Side-chain replacements in a minibinder against a bacterial haloacid dehalogenase

The target was a bacterial haloacid dehalogenase, with the sequence MIIDIPNFKKVEIKNIVFDYNGTIAIDGQLLDEVKIFLERNNFNIYVITADTYGSVKKELEEFQNVEVVILKTNNHTEEKANFVKKLKNTIAIGNGNNDSLMLQVADIGVCVIGEEGASSKSILNSDIIVKNIKDAIKLIENPKRIIATLRY

The starting minibinder had the sequence HHFHFSSRRRRRYEMYERQYDRLFDLIQALKRQIRRLERQAGSGDPEAQAELARLKARLRQYAAQLAIAHELIRRLRQ

Co-folded model of the target and the binder:
């Protein structure tokens, strides 16, 4: 997907990075609108989690284009940002506790203020704020909305 | 739960929802203004750098106020 944003940037997006809890899942369960998106997209999907018990992997195993990225260190904020920075061509989506740096370094950072809220750091560091994950998915599926939000 | 939702509680809930929506729109507009100024201003333009600092400070204030409004709305829904 190529997004040409007047007076901002032109980017090619191949990758979507989601934080799991508070972004695409509530109470450890993946949201229905997210399941629909994961079934019907042409992106490489990465879901970042600290869950070492494999419950996130099991919940996501049915989606062939989804890779679960397990955080390995105690510095989740930097580890997420380093992953996104190396990946390139990325929209990153989070609610912001330790997502603030990954939202900043992504080609496009989207902060979701969902039911759990969002940190002020992630609000500051993101390119776009949305009120829920459904609106984040609409941006991804309709790149003209990304252009309208970011252009000046 | 409706039987316990007083007129005063309903009015506070509606007030915080309006505040949340206002702050959300202000934050998006301010982010556009900051992006525009960052693109147009060179690093050696002191007046532009001072304006950027003021806008970023205001953005921090609005982001904190948005988080408070969201939490108050969430508590009133419970």
């Amino acid at each position: 997907m190529i997004i040409d944003i007047p007076n901002f940037k032109k980017v090619e997006i191949k990758n979507i990075v989601f934080d799991y809890n508070g972004t695409i899942a509530i109470d450890g369960q993946l949201l229905d609108e997210v399941k629909i998106f994961l079934e019907r997209n042409n992106f490489n999907i990465y879901v970042i989690t600290a869950d070492t018990y494999g419950s996130v992997k099991k919940e996501l195993e049915e989606f062939q284009n989804v890779e679960v990225v397990i955080l390995k260190t105690n510095n989740h904020t930097e580890e997420k940002a380093n992953f996104v920075k190396k990946l390139k061509n990325t929209i990153a989506i989070g609610n912001g506790n330790n997502d603030s740096l990954m939202l900043q370094v992504a080609d496009i950072g989207v902060c979701v203020i969902g039911e759990e809220g969002a940190s002020s750091k992630s609000i500051l560091n993101s390119d776009i704020i949305v009120k829920n994950i459904k609106d984040a998915i609409k941006l991804i599926e309709n790149p003209k909305r990304i252009i309208a939000t970011l252009r000046y | 739960h409706h039987f316990h939702f007083s007129s005063r509680r309903r009015r506070r809930y509606e007030m915080y929802e309006r505040q949340y929506d206002r702050l959300f729109d202000l934050i998006q507009a301010l982010k556009r203004q900051i992006r525009r100024l960052e693109r147009q201003a060179g690093s050696g333009d002191p007046e532009a750098q001072a304006e950027l600092a003021r806008l970023k400070a205001r953005l921090r204030q609005y982001a904190a106020q948005l988080a408070i409004a969201h939490e108050l709305i969430r508590r009133l829904r419970q």

All structures and changes in binding were computed rather than measured.

The first candidate carried F24V and K31A, both in the binder's first helix. F24 had rested against target I113, I129, V130 and K131, while K31 had hydrogen-bonded to the backbone of target I123, L124 and S126. Following these replacements, the predicted complex was far less stable. No reliable binding arrangement emerged. Both new side chains were shorter and probably left gaps, although their effects could not be separated. The starting design remained the parent sequence.

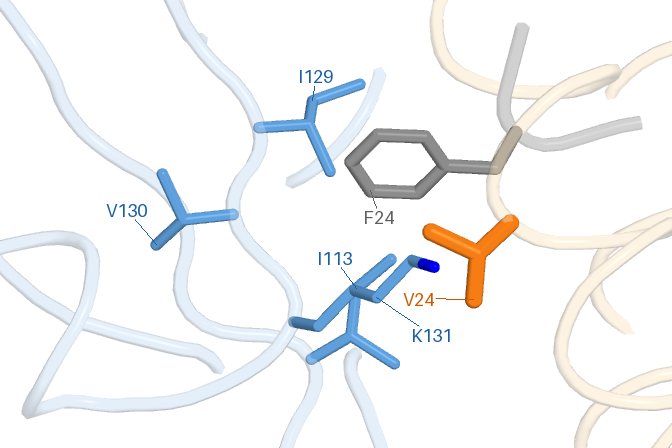
F24V beside target I113, I129, V130 and K131, with the old side chain in gray, the new one in orange and target residues in blue. In every panel, a dashed line is a polar contact in that particular model; only those that persist from model to model count as bonds in the text.

Candidate 2 combined R36Y in the first helix with A63V in the second. R36 had contacted target Y152, and A63 target S120 and I123. With both applied, predicted binding was greatly enhanced. Y36 added target N7, V63 added target L124, and binder Q28 and R32 came against target T149. Valine plausibly filled a hydrophobic space better than alanine, and tyrosine offered a broad, rigid surface, but neither was tested alone. This candidate became the parent sequence.

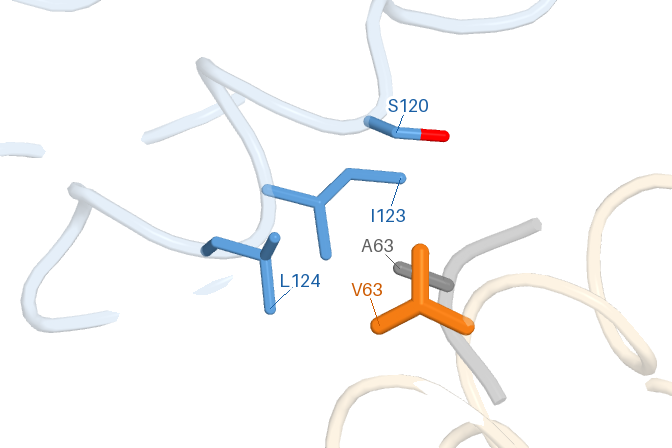
A63V beside target S120, I123 and L124.

Candidate 3 introduced Y20P, I27L and R39S into the first helix. Y20 had touched target K131, I27 had touched target I129, and R39 had hydrogen-bonded to the backbone of target N7 and F8. The replacements weakened predicted binding and were discarded. P20 had no lasting contact, L27 only grazed the target, and S39 met target Y152 instead. Binder Q28 also lost its hydrogen bond to target I129, suggesting a looser fit along this helix.

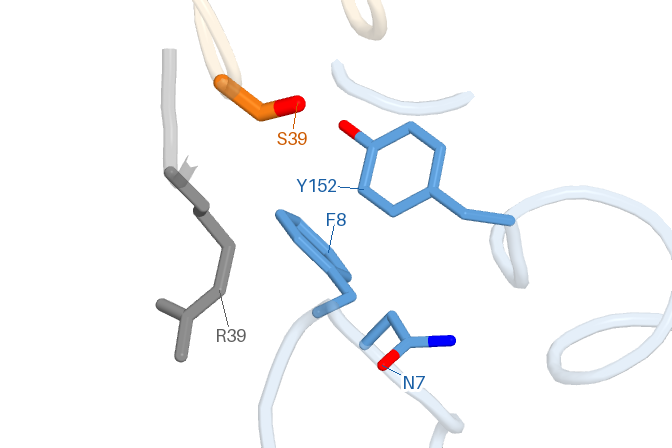
R39S beside target N7, F8 and Y152.

Candidate 4 paired I27F with R77I, near the end of the second helix. I27 had lain against target I129, and R77 had formed a salt bridge with target E115. With these in place, the binder was predicted to fall far short of the parent sequence, which was kept. The complex could not be modelled reliably. Isoleucine could not supply the salt bridge, and phenylalanine may have been too bulky at position 27.

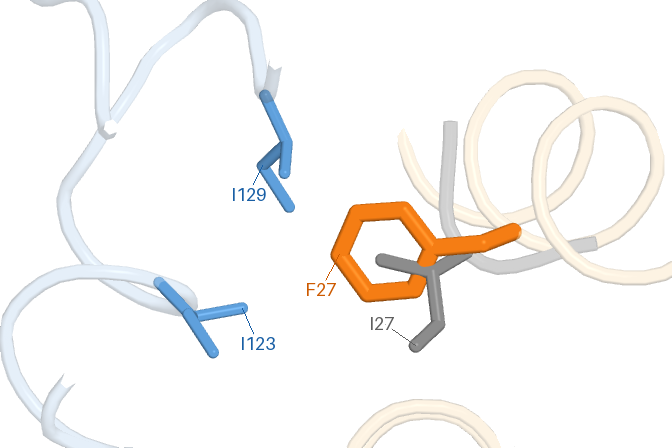
I27F beside target I123 and I129.

Candidate 5 contained Y20K, Q33F and L66K. Y20 had contacted target K131 and Q33 target Y152, while L66, in the second helix, had brushed target I113 and I123. The predicted direction of binding was steeply downward, and the candidate was dropped. No dependable arrangement was found. Possible causes were repulsion between K20 and target K131, and the placement of charged K66 beside hydrophobic residues.

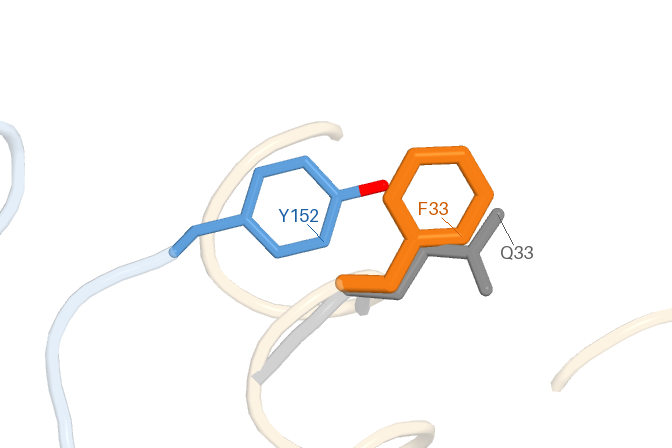
Q33F beside target Y152, with the variant superimposed on the earlier design's pose.

Candidate 6 carried F24L, R35Y and Y36H. F24 had covered target I113, I129, V130 and K131. R35 had touched target F8 and hydrogen-bonded to the backbone of target D127, and Y36 had contacted target N7 and Y152. On this prediction, the replacements would make binding much weaker, so none was retained. L24 lost I113 and V130, Y35 bonded to the F8 backbone instead of D127, and H36 lost N7. The smaller side chains at 24 and 36 probably covered too little surface.

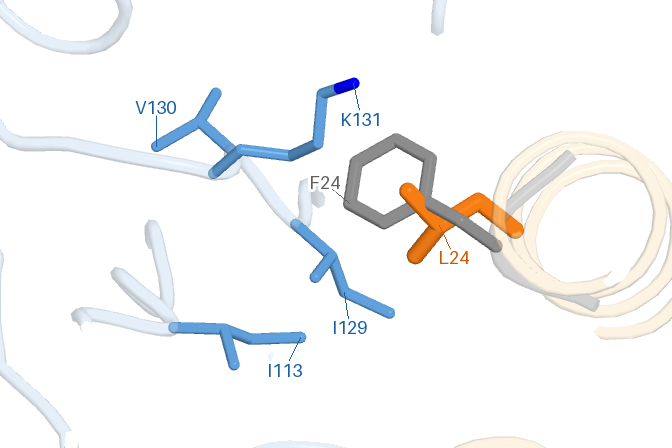
F24L beside target I113, I129, V130 and K131.

Candidate 7 combined R32K, R35I and L66V. R32 had contacted target L150 and hydrogen-bonded to the backbone of target T149, R35 had engaged target F8 and D127, and L66 had grazed target I113 and I123. Following these replacements, the modelled complex was less stable, and the parent sequence stood. K32 bonded to the backbone of target R151 instead, I35 kept only F8, and V66 merely brushed I123. Losing the T149 bond may have contributed, although the contacts did not single out a cause.

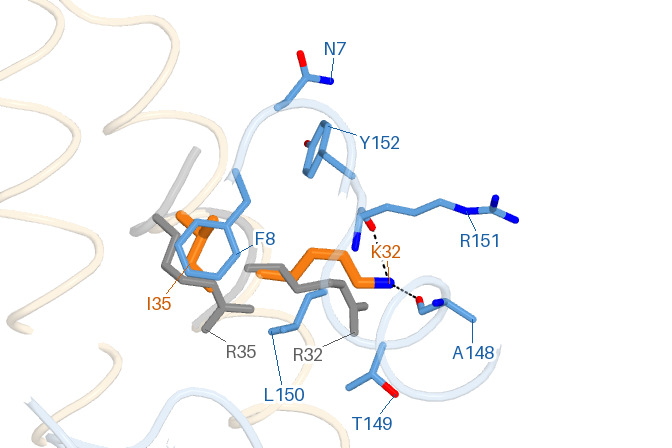
R32K and R35I beside target F8, T149, L150, R151 and Y152.

Candidate 8 introduced D21E, R39E and V63Y. D21 had formed a salt bridge with target K131, R39 had bonded to the backbone of target N7 and F8, and V63 had sat against target S120, I123 and L124. With these applied, binding was expected to be greatly reduced, and they were set aside. E21 preserved the salt bridge, but E39 lost the hydrogen bonds. Y63 left S120 and L124 and reached target I113 and A118, suggesting that the ring did not fit the space valine had occupied.

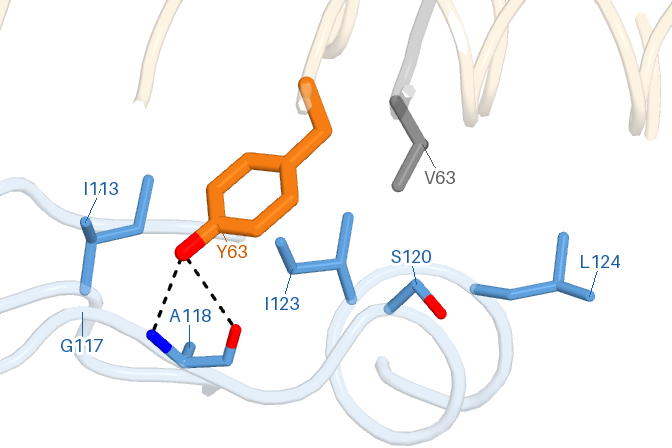
V63Y beside target I113, A118, S120, I123 and L124.

Candidate 9 contained Y20F, R35P and A67L. Y20 had touched target K131, R35 had engaged target F8 and D127, and A67, in the second helix, had made no lasting contact. The replacements strengthened predicted binding. F20 added target I113, and L67 reached target S120 and I123, so greater hydrophobic coverage was a plausible reason. P35 kept F8, while binder Q28 took up a hydrogen bond to the D127 backbone. Proline usually disrupts helices, and whether it helped or was merely tolerated was unresolved. All three were carried forward in the new parent sequence.

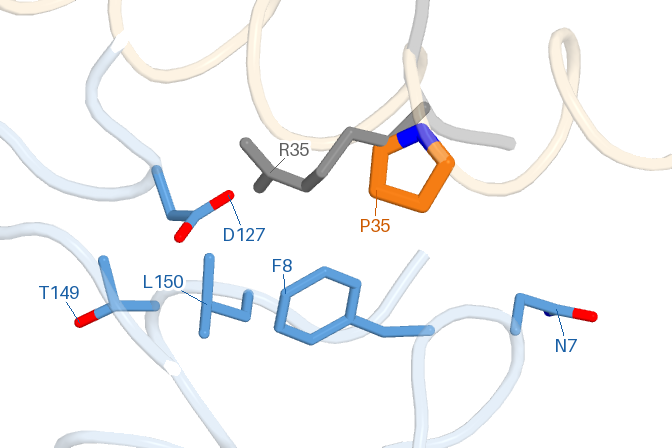
R35P beside target N7, F8, D127, T149 and L150.

Candidate 10 paired F24L with Y36F. F24 had lain across target I113, I129, V130 and K131, and Y36 against target N7 and Y152. With these in place, the binder underperformed the parent sequence in the prediction and was dropped. L24 again lost I113 and V130, and F36 lost N7, as histidine had. This suggested that both the ring at 24 and the reach of tyrosine at 36 were useful, though neither was isolated.

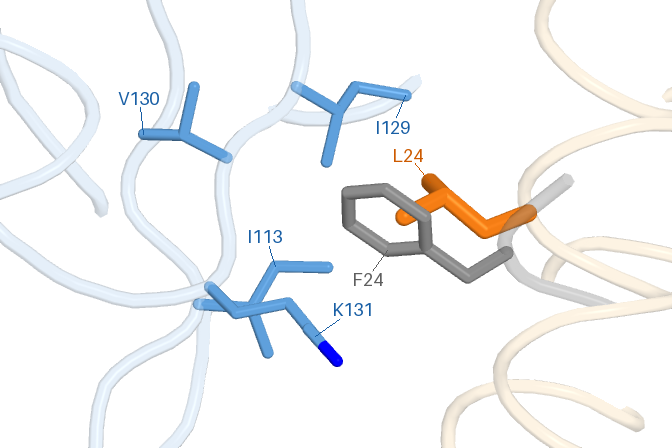
F24L beside target I113, I129, V130 and K131.

Candidate 11 carried K31L, L52A and R74Q. K31 had hydrogen-bonded to the backbone of target I123, L124 and S126. In the second helix, L52 had made no persistent contact and R74 had grazed target E115. Predicted binding showed no clear movement in either direction, so the parent sequence was kept. L31 touched the same region only lightly, A52 stayed clear, and Q74 rested on E115. The lysine's hydrogen bonds may have been worth little more than the cost of removing water from its charge.

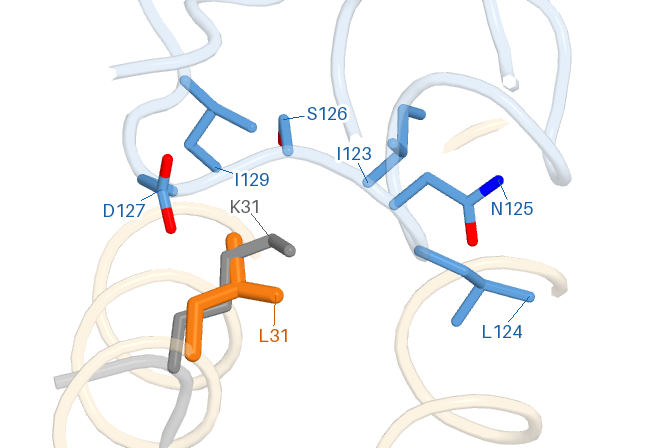
K31L beside target I123, L124, S126, D127 and I129.

Candidate 12 combined F20L, R32M and L66M. F20 had contacted target I113 and K131, and L66 target I113. R32 had bonded to the backbone of target T149 and lain along L150, R151 and Y152. On this prediction, the replacements would make binding weaker, and they were discarded. M66 kept its contact, but L20 had no stable partner and M32 touched only T149, without the hydrogen bond. The losses at 20 and 32 were the likelier causes.

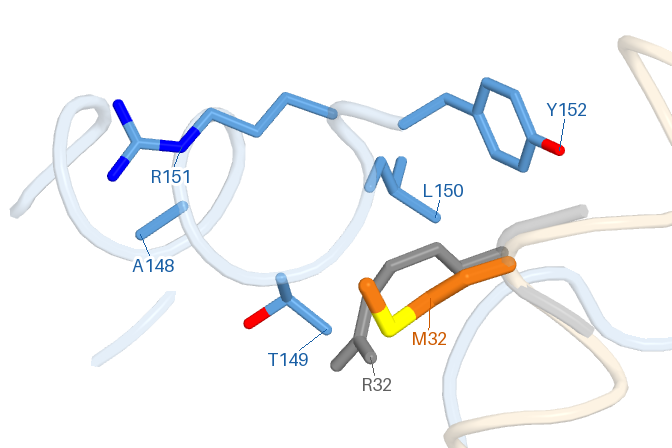
R32M beside target T149, L150, R151 and Y152.

Candidate 13 introduced L59F and V63F into the second helix. L59 had touched target L124, and V63 target S120, I123 and L124. Following these replacements, the computed complex was far less stable, and the parent sequence stood. F59 spread over all three residues, while F63 left L124 and met target S119. Binder Q28, K31 and Q33 also lost interactions, suggesting that the rings crowded the target helix and shifted the binder.

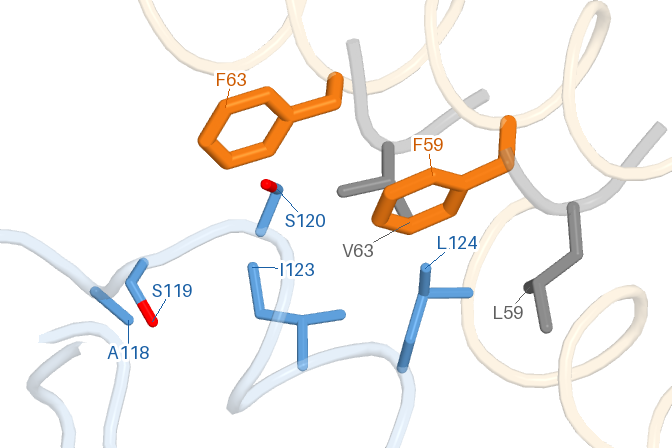
V63F and L59F beside target S119, S120, I123 and L124.

Candidate 14 paired Y62K with R74Q, both in the second helix. Y62 had made no sustained contact, and R74 had only brushed target E115. With these applied, predicted binding was roughly maintained, and the parent sequence was unchanged. K62 stayed off the target and Q74 remained in light contact with E115. Both positions were probably too peripheral to matter much.

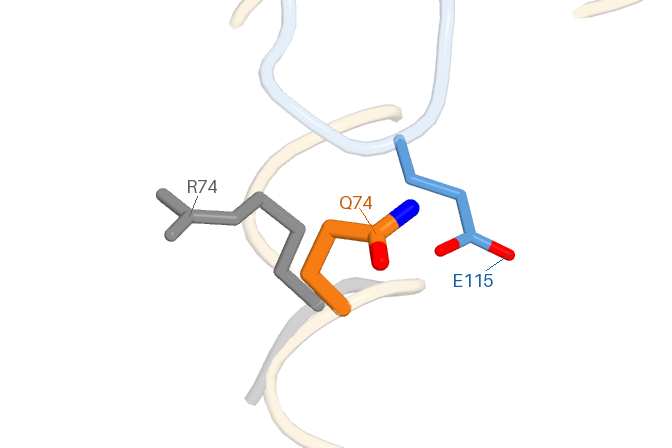
R74Q beside target E115.

Candidate 15 contained Q19M, K31L and H70N. Q19 had no regular partner, and K31 had bonded to the backbone of target I123, L124 and S126. H70, in the second helix, had bonded to the backbone of target G114 and E115 and touched G117. The replacements left predicted binding essentially unchanged and were not adopted. M19 stayed clear, and L31 again made only light contact. N70 lost G117 but preserved the hydrogen bonds, suggesting that asparagine could stand in for histidine at this loop.

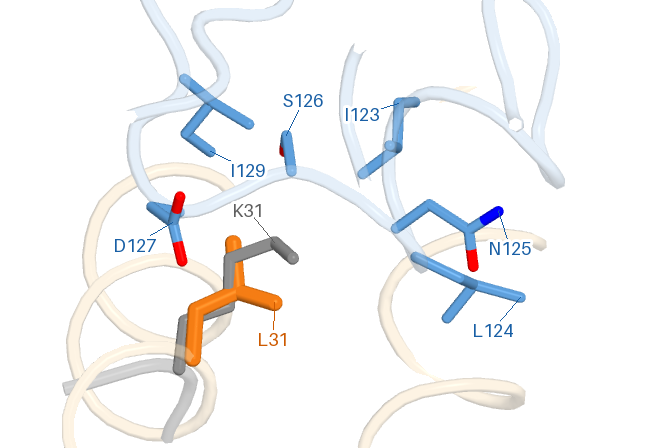
K31L beside target I123, L124, S126, D127 and I129.

Candidate 16 carried I27R, Q33M and V63A. I27 had contacted target I129, Q33 target Y152, and V63 target S120, I123 and L124. With these in place, the binder was predicted to perform far below the parent sequence, which was retained. No trustworthy complex was obtained. Arginine probably brought charge into a hydrophobic site, while alanine would have given up the reach that valine had provided.

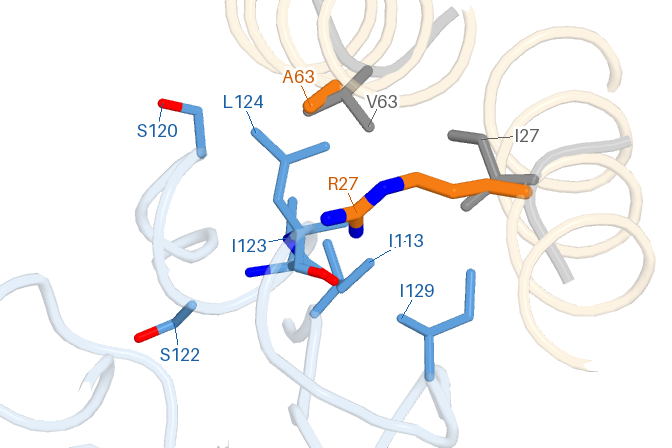
V63A and I27R beside target S120, I123, L124 and I129, with the variant superimposed on the earlier design's pose.

Candidate 17 combined D21E, F24E and R77K. D21 and R77 had formed salt bridges with target K131 and E115, respectively, and F24 had covered target I113, I129, V130 and K131. The predicted direction of binding was downward, and the candidate was dropped. E21 kept its bridge, but E24 retained only I129 and K77 merely grazed E115. A carboxylate likely suited the hydrophobic patch poorly, and lysine apparently did not reproduce arginine's pairing.

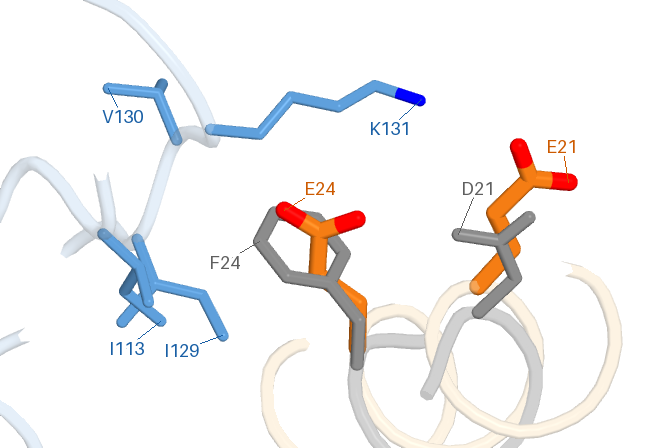
F24E and D21E beside target I113, I129, V130 and K131.

Candidate 18 introduced D21E, Q28L and R32M. D21 had paired with target K131, Q28 had hydrogen-bonded to the backbone of target D127 and I129, and R32 to that of target T149. On this prediction, the replacements would make binding weaker, so none was kept. E21 again held the salt bridge, while L28 and M32 still touched I129 and T149, respectively. Their nonpolar side chains could not form the backbone hydrogen bonds, which probably explained the decline.

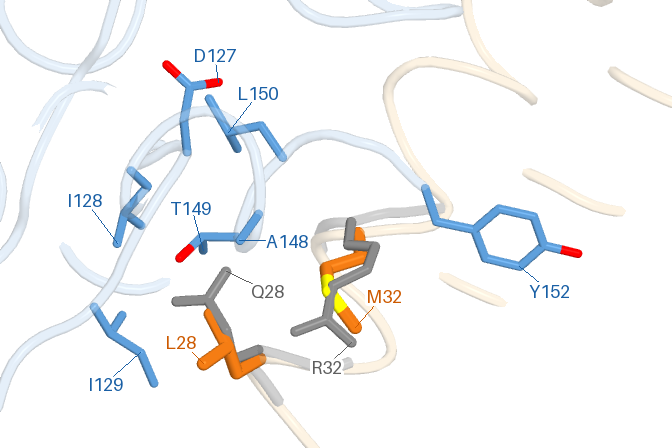
R32M and Q28L beside target D127, I129, T149, L150 and Y152.

Candidate 9 was the best overall, with far stronger predicted binding than the starting design and a confidently modelled interface. It had accumulated Y20F, R35P, R36Y, A63V and A67L, giving the sequence HHFHFSSRRRRRYEMYERQFDRLFDLIQALKRQIPYLERQAGSGDPEAQAELARLKARLRQYVAQLLIAHELIRRLRQ

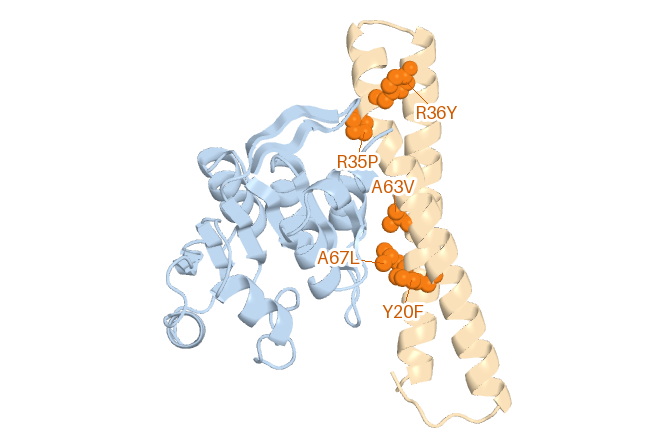
The final complex, with the target in pale blue, the binder in pale orange and the side chains that differ from the start as orange spheres.

Although replacements were always tested in groups, the predictions favored closely fitted hydrophobic side chains at two sites. Binder F20, F24 and I27 covered the target patch around I113 and I129, and every candidate that removed the ring at 20 or 24, or replaced I27, fared worse. Against the target helix bearing S120, I123 and L124, they favored valine at binder position 63, flanked by leucines at 59 and 67. Candidates with aromatic rings at 63, or a return to alanine, did poorly.

Around these sites, the predictions favored binder Q28 and R32 for hydrogen bonds to the target backbone, Y36 against target N7 and Y152, and salt bridges from an acidic residue at 21 to target K131 and from R77 to target E115. Binder position 31 tolerated leucine and position 70 asparagine, while 19, 52, 62 and 74 appeared permissive. The changes to avoid were charge on the hydrophobic patches, excess bulk against the target helix, and nonpolar replacements at 28 and 32.